# Mutations in a nanobody against an Xre-family antitoxin

The site posed a problem of mixed chemistry: its helices and loops set aromatic and aliphatic side chains among amides and charges of both signs. A binder had to cover the greasy surfaces without stranding the polar groups beside them. The target was the Xre-family antitoxin component of a toxin-antitoxin system from Bacillota.

Target sequence: MTDEYLLNNKIKDSGYRLGYLAGKLNLSRAGLYNKINGKTEFLASEIQALSDILKLDGKEREEIFFNKKVDKLSTN

Starting nanobody (VHH): QLQLVESGGGLVQAGGSLRLSCTASGSSNFMGWFRQGPGKEREFVAVINLVIGPTYYVDSVKGRFTISRDNAKNTLYLQMNSLKSEDTAVYYCAAIQIGDGWEDYWGKGTRVTVSS

Structure prediction before any mutation:
């Protein structure tokens, strides 16, 4: 499950533009926009490519894309 | 340029409540609240994903604070209940707007003082 807020902060800090990232991920601008807002999920290949582009280490990648921080109140 | 204007701060006794408001001049993808206590670093309080709806809170405010929005008024709220002296801070509204780039915007802040 993607932590959309954390992801978008990382992209913001990188300075990359939407069109550039979409091209790198072989997505349309609209396609990437939907994924970064949480409307659709990233493919495994897209996660790897984005991790490489943003220079995420393994801990950051897990925090952003494999977030196990589920609100305990929401699971009850 | 997205403009964010906070209001609703003030002096309140411990155990009391306040509701903060943040009026935005336009739309954004994420909006939230941060706070900075005396002599402390600014810390995350709460955020809402305005596109799909999820809300997130720092653990210290869960169960006491509620973030919400009124789309018709383009206004974000923070309902703060069961206030404690450690909640004393300047509260800032913040937003991330996604277009060709990612832009963050900050309000000037509203002061909340919780007396014991």
């Amino acid at each position: 499950m993607t932590d959309e807020y954390l992801l978008n902060n990382k992209i913001k800090d990188s300075g990359y533009r939407l069109g550039y990232l979409a091209g790198k991920l072989n997505l349309s601008r609209a396609g990437l926009y939907n994924k970064i807002n949480g409307k659709t999920e990233f493919l495994a290949s897209e996660i790897q490519a984005l991790s490489d582009i943003l220079k995420l280490d393994g801990k950051e990648r897990e925090e952003i894309f494999f977030n196990k921080k589920v609100d305990k109140l929401s699971t009850n | 340029q997205l403009q964010l204007v906070e209001s609703g701060g003030g002096l309140v006794q411990a155990g009391g409540s306040l509701r903060l408001s943040c009026t935005a001049s336009g739309s954004s993808n994420f909006m939230g609240w941060f706070r900075q206590g005396p002599g402390k670093e600014r810390e995350f309080v709460a955020v809402i994903n305005l596109v799909i709806g999820p809300t997130y809170y720092v653990d210290s405010v869960k169960g006491r604070f509620t973030i919400s929005r009124d789309n018709a008024k383009n206004t974000l709220y923070l309902q703060m209940n069961s206030l404690k002296s450690e909640d004393t801070a300047v509260y800032y509204c913040a937003a991330i707007q996604i277009g060709d780039g990612w832009e963050d915007y900050w309000g000037k802040g509203t002061r909340v003082t919780v007396s014991s």

Every structure and binding effect described here was predicted by computation, not measured. Residues are numbered sequentially along each chain, without an antibody numbering scheme. Each candidate was made from the best design so far, the incumbent, and compared with it.

Candidate 1. The Gly101Arg variant was predicted to bind far less avidly than the starting design. The binder's Gly101 had made no steady contact with the target, and with arginine there the complex could not be placed reliably. The contacts did not explain the loss, and the starting design stayed.

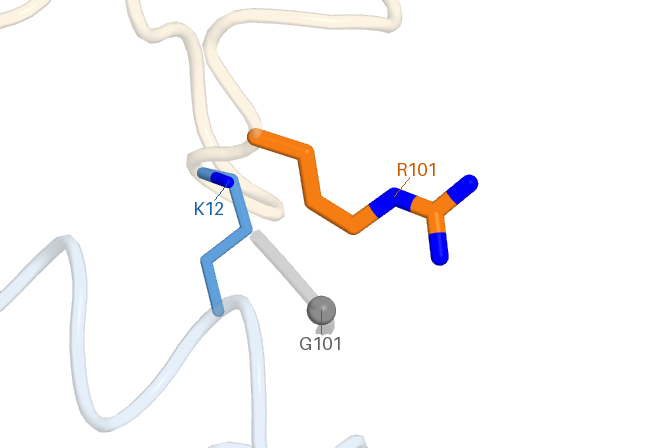
Gly101Arg overlaid on the earlier pose near target Lys12, with the old side chain gray, the new one orange and the target blue. In every panel, a dashed line is a polar contact in that particular model; the text counts only contacts that most of the models share.

Candidate 2. Phe30Trp with Ile52Met likely disfavored complex formation strongly, and both were dropped. The binder's Phe30 had rested against helical Glu4, Tyr5 and Asn8 of the target, and its Ile52 against the target loop at Gly38 and Lys39. No dependable pose emerged. A bulkier ring or a more flexible chain might have spoiled the fit, but their effects could not be separated.

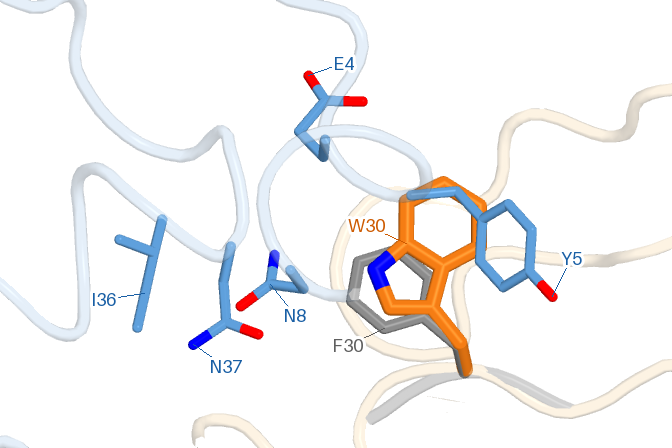
Phe30Trp superposed on the earlier pose, with target Glu4, Tyr5, Asn8, Ile36 and Asn37.

Candidate 3. The model suggested that Asn29Glu greatly hindered recognition of the target. The binder's Asn29 had hydrogen-bonded to target Tyr33 and Asn37, whereas the variant's placement was uncertain. Glutamate is longer, charged and unable to donate a side-chain hydrogen bond, so it probably could not stand in for the amide. Asparagine stayed.

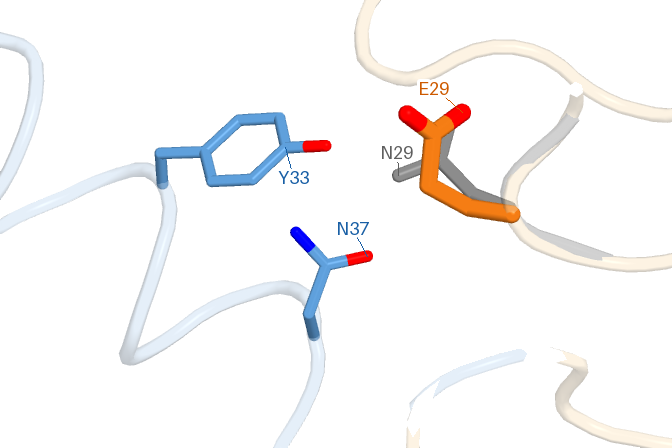
Asn29Glu laid onto the earlier pose beside target Tyr33 and Asn37.

Candidate 4. With Pro54Arg, affinity was expected to increase sharply. Proline had made no lasting contact, but arginine lay against target Met1, Glu4 and Val70 and formed a salt bridge with Glu4. Its reach and positive charge plausibly let it pair with an acid that proline had left alone. This candidate became the incumbent.

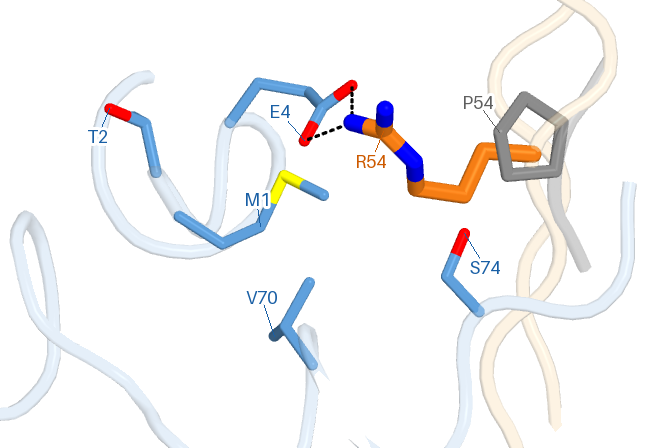
Pro54Arg among target Met1, Thr2, Glu4, Val70 and Ser74.

Candidate 5. For predicted binding, Trp102Val was highly detrimental and was not kept. The indole had hydrogen-bonded to target Asn8 and nestled among Asn8, Ile11, Lys12, Arg17, Leu18 and Ile36; valine only grazed Lys12. The binder's Gln97 gained backbone hydrogen bonds with target Asn8 and Lys12, but its Asn29 lost the bond to target Asn37, and its Asp100 the backbone bond to target Leu18. In this background, removing the ring apparently unsettled the wider interface.

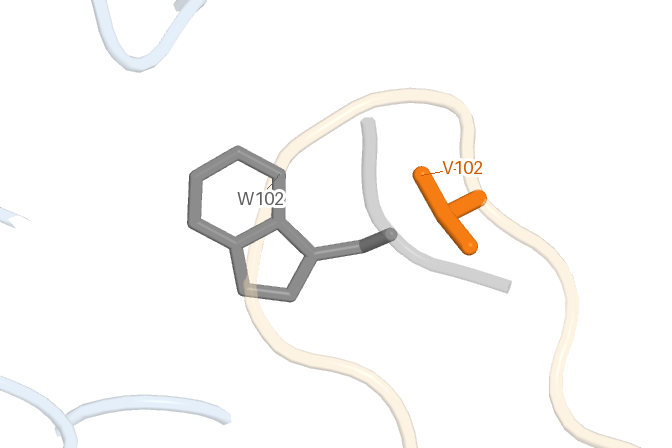
Trp102Val, with the old binder laid onto the new pose and no target residue near enough to draw.

Candidate 6. The Asn49Thr variant was likely to bind much less avidly than the incumbent, which stood. The binder's Asn49 had linked target Glu4 and the backbone of Asn37 through hydrogen bonds. Threonine gave no trustworthy pose, perhaps because its short, branched side chain could not serve both partners.

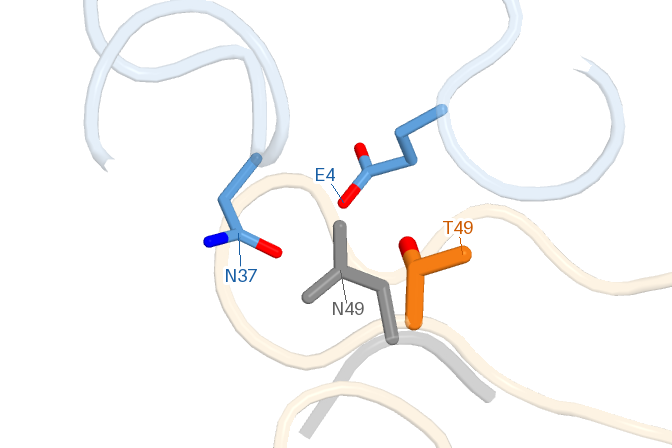
Asn49Thr with target Glu4 and Asn37.

Candidate 7. Asn29Gly with Thr55Val was computed to weigh heavily against complex formation, and neither was retained. Glycine gave up the hydrogen bonds to target Tyr33 and Asn37, while valine merely brushed target Leu73 and Asn76. The binder's Val51 picked up target Tyr33, but its Ile98 left target Ile36. Losing the amide seemed the likelier cause, given Asn29Glu, although neither mutation was tested alone.

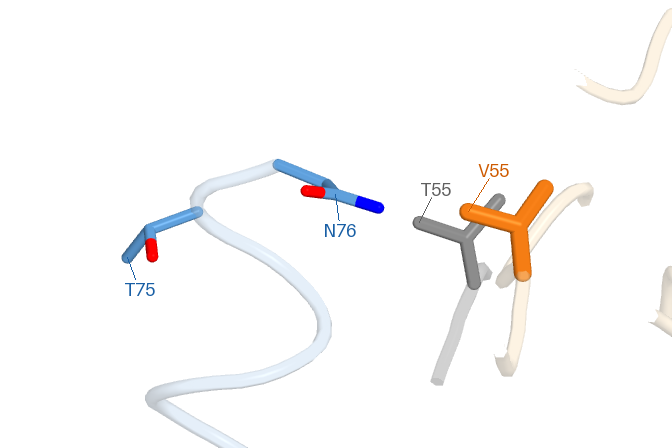
Thr55Val near target Thr75 and Asn76.

Candidate 8. Modelling indicated that Ile98His severely hindered recognition, so isoleucine remained. It had packed against Tyr33 and Ile36 on a target helix, and the histidine variant had no well-defined placement. That hydrophobic patch probably suited an aliphatic side chain better than a flat, polar ring.

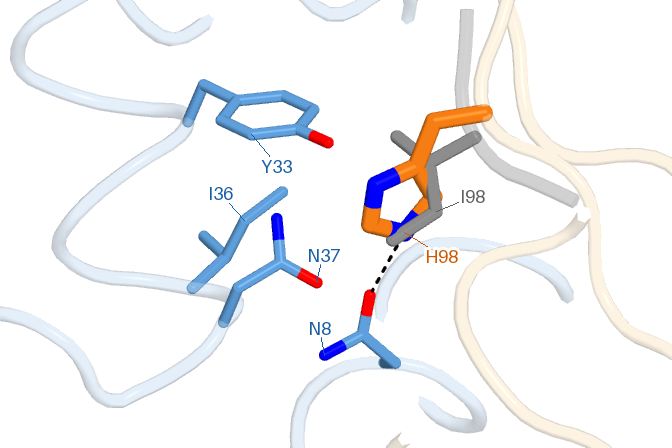
Ile98His with target Asn8, Tyr33, Ile36 and Asn37.

Candidate 9. With Trp102Gln, predicted affinity fell steeply, and the incumbent was unchanged. Glutamine scarcely reached target Lys12, abandoning the rest of the surface the indole had covered, and the pose shifted. The binder's Gln97 again gained backbone hydrogen bonds as its Asn29 and Asp100 lost theirs to target Asn37 and Leu18. A polar amide seemed a poor match for this partly hydrophobic hollow.

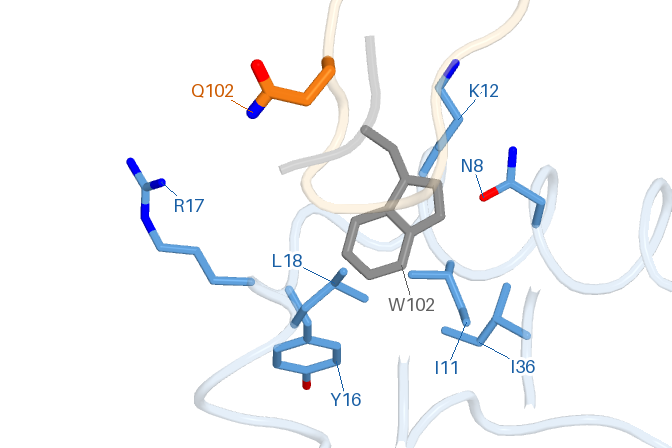
Trp102Gln with target Asn8, Ile11, Lys12, Arg17, Leu18 and Ile36.

Candidate 10. For modelled binding, Phe30Leu was very detrimental and was discarded. Phenylalanine had covered target Glu4, Tyr5 and Asn8, but leucine kept only Asn8. The binder's Ile96 also came off target Tyr5, and its Asn29 lost the bond to target Asn37. The phenyl ring's particular size and shape probably helped seat its neighbors.

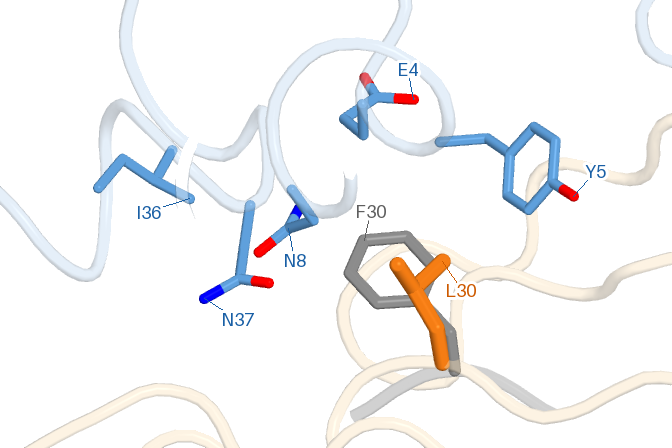
Phe30Leu beside target Glu4, Tyr5, Asn8, Ile36 and Asn37.

Candidate 11. The Asn49Leu variant was expected to bind far less avidly and was set aside. Leucine is close to asparagine in size, but its side chain cannot hydrogen-bond to target Glu4 or the Asn37 backbone, and no convincing complex was obtained. Filling the space was apparently not enough.

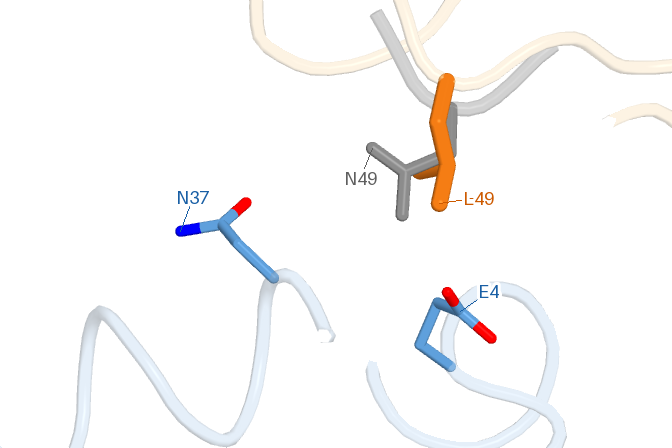
Asn49Leu overlaid on the earlier pose, with target Glu4 and Asn37.

Candidate 12. Trp102Met likely made complex formation much less favorable and was not adopted. In place of the indole's broad contact, methionine only skimmed target Lys12. The hydrogen bonds rearranged as they had with valine and glutamine, and the binder's Asp104 stopped packing against target Lys12. Hydrophobicity alone did not appear to keep this version of the binder loop seated.

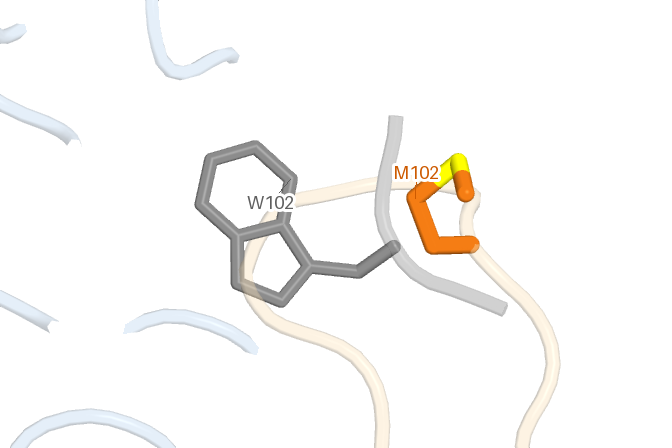
Trp102Met, with the old binder superposed on the new pose and no target residue within drawing range.

Candidate 13. The model suggested that Asn49Gly with Arg54Thr badly impaired recognition, and the incumbent stood. The pair removed a hydrogen bond and a salt bridge to target Glu4, along with the link to the target's Asn37 backbone, and left the pose unresolved. Either mutation could have been responsible.

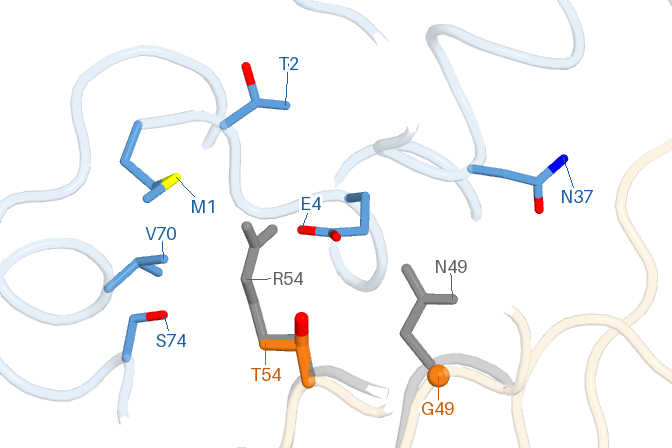
Arg54Thr and Asn49Gly laid onto the earlier pose, with target Met1, Glu4, Asn37 and Val70.

Candidate 14. With Ile98Gly, affinity was predicted to drop greatly, so isoleucine was kept. Glycine left no side chain to cover target Tyr33 and Ile36, and the binder could not be positioned with confidence. Together with the histidine result, this pointed to a need for nonpolar bulk here.

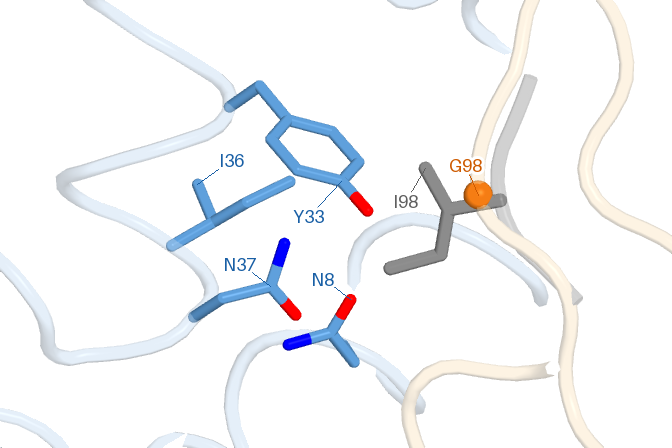
Ile98Gly near target Asn8, Tyr33, Ile36 and Asn37.

Candidate 15. For predicted binding, Gly101Arg, now made alongside the binder's Arg54, was beneficial and entered the incumbent. Glycine had hardly touched target Arg17, whereas arginine packed against it despite the like charge. Guanidinium groups can stack, and the binder's Asp100, salt-bridged to Arg17 in this design, may have eased the repulsion. The same mutation had fared far worse in candidate 1, so its value depended on position 54, perhaps because Arg54 steadied the pose.

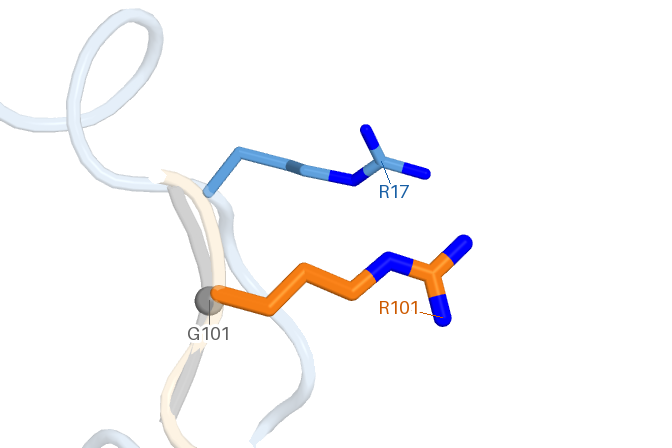
Gly101Arg beside target Arg17.

Candidate 16. The Arg54Tyr variant was likely to bind far less avidly than the new incumbent, and arginine stayed. It had both packed against target Glu4 and paired with its charge, while tyrosine yielded no reliable pose. That a large neutral residue could not substitute suggested that the charge mattered.

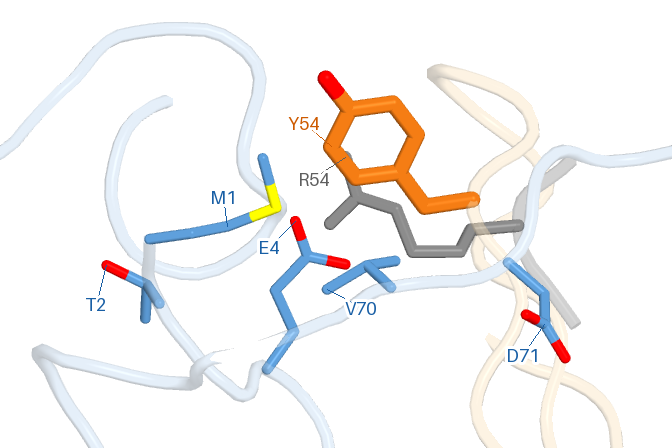
Arg54Tyr with target Met1, Thr2, Glu4, Val70 and Asp71.

Candidate 17. Asp100Leu likely disfavored complex formation and was not carried forward. Leucine preserved the main-chain hydrogen bond with target Leu18 but lost aspartate's salt bridges to target Arg17 and Arg29. The surviving bond may explain why the penalty, though clear, was not severe.

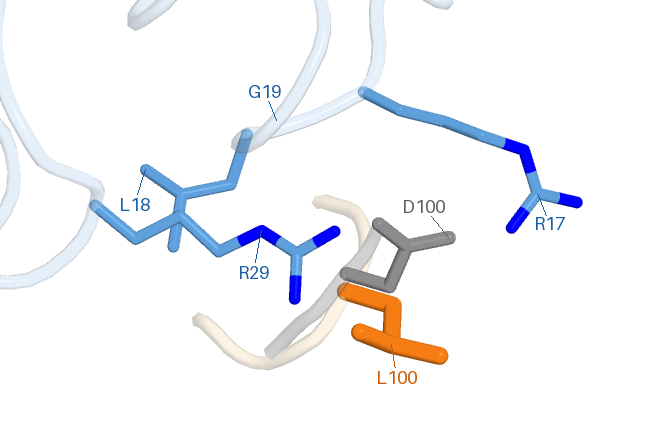
Asp100Leu among target Arg17, Leu18, Gly19 and Arg29.

Candidate 18. In the model, Asn49His strongly hindered recognition, and asparagine was retained. Histidine kept the hydrogen bond to the target's Asn37 backbone and added another to that residue, but touched target Glu4 without bonding to it. The binder's Val51, Ile52 and Arg54 lost their packing against target Asn37, Gly38 and Glu4, respectively. The larger ring probably cost more among its neighbors than it gained locally.

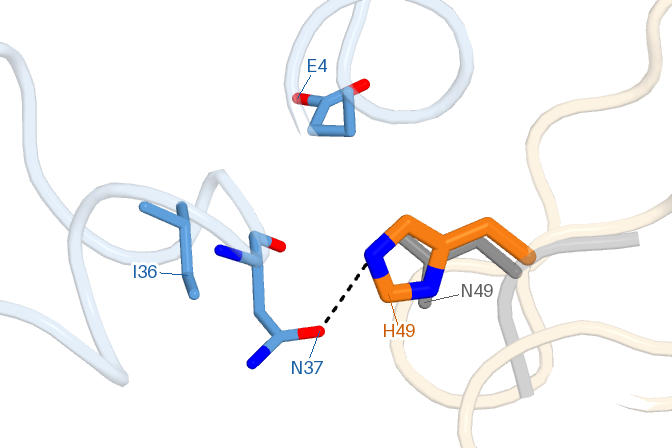
Asn49His with target Glu4, Ile36 and Asn37.

Candidate 19. With Gln97Val and Trp102Val together, affinity was expected to increase, and both were kept. Binder position 97 made no steady contact before or after. Val102 lacked the indole's hydrogen bond and reach but sat against target Asn8, Ile11 and Lys12, while the binder's Ile98 gained target Leu18. Replacing Gln97 may have discouraged the loop arrangement seen in candidate 5. However, the binder had also acquired Arg101 since then, so no single mutation could take the credit.

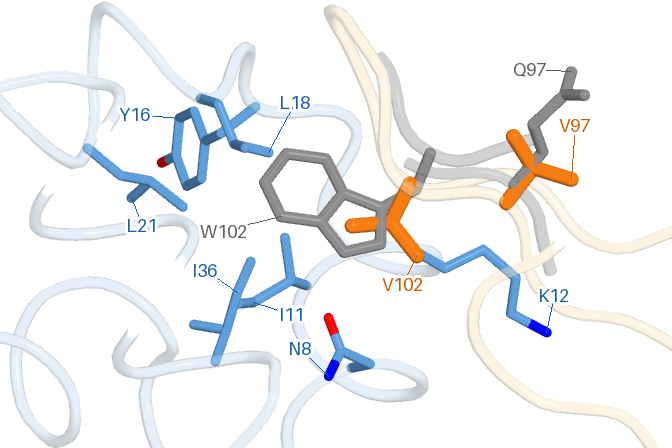
Trp102Val and Gln97Val with target Asn8, Ile11, Lys12, Leu18 and Ile36.

Candidate 19 was the best design overall and was predicted to bind far better than the start. It carried Pro54Arg, Gln97Val, Gly101Arg and Trp102Val, and its interface was modelled with confidence.

Final sequence: QLQLVESGGGLVQAGGSLRLSCTASGSSNFMGWFRQGPGKEREFVAVINLVIGRTYYVDSVKGRFTISRDNAKNTLYLQMNSLKSEDTAVYYCAAIVIGDRVEDYWGKGTRVTVSS

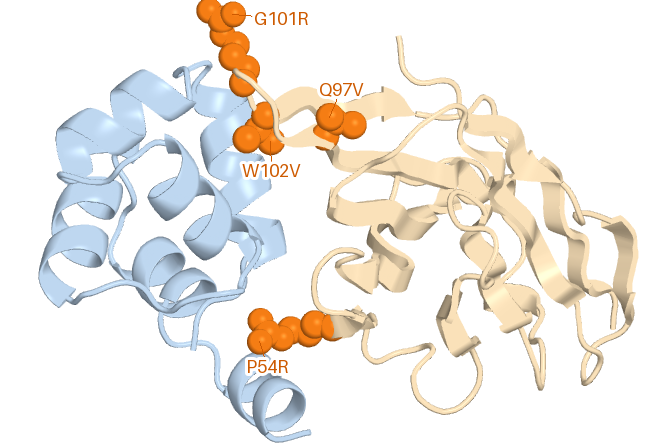
The final complex, with the target pale blue, the binder pale orange and side chains that differ from the start as orange spheres.

The predictions favored a binder with a hydrophobic center, small amides beside it and complementary charges around the edge. In the center, they preferred phenylalanine at binder position 30, against target Glu4, Tyr5 and Asn8, and isoleucine at 98, against target Tyr33 and Ile36. Position 102 needed a nonpolar side chain seated against target Asn8, Ile11 and Lys12. Tryptophan provided that, and valine did so only in the design that also carried Val97 and Arg101. Asparagine was favored at 29, for target Tyr33 and Asn37, and at 49, for target Glu4 and the Asn37 backbone.

Around the edge, the largest predicted gain came from arginine at binder position 54, facing target Glu4. Aspartate at 100 suited target Arg17 and Arg29, and arginine at 101 helped once the binder had Arg54. Further salt bridges joined binder Asp59 and Asp104 to target Lys69 and Lys12, though neither position was varied. The predictions argued against replacing either asparagine, shrinking Phe30, making position 98 polar or empty, or removing the charges at 54 and 100. They also cautioned against judging a mutation at 101 or 102 apart from the rest of the binder.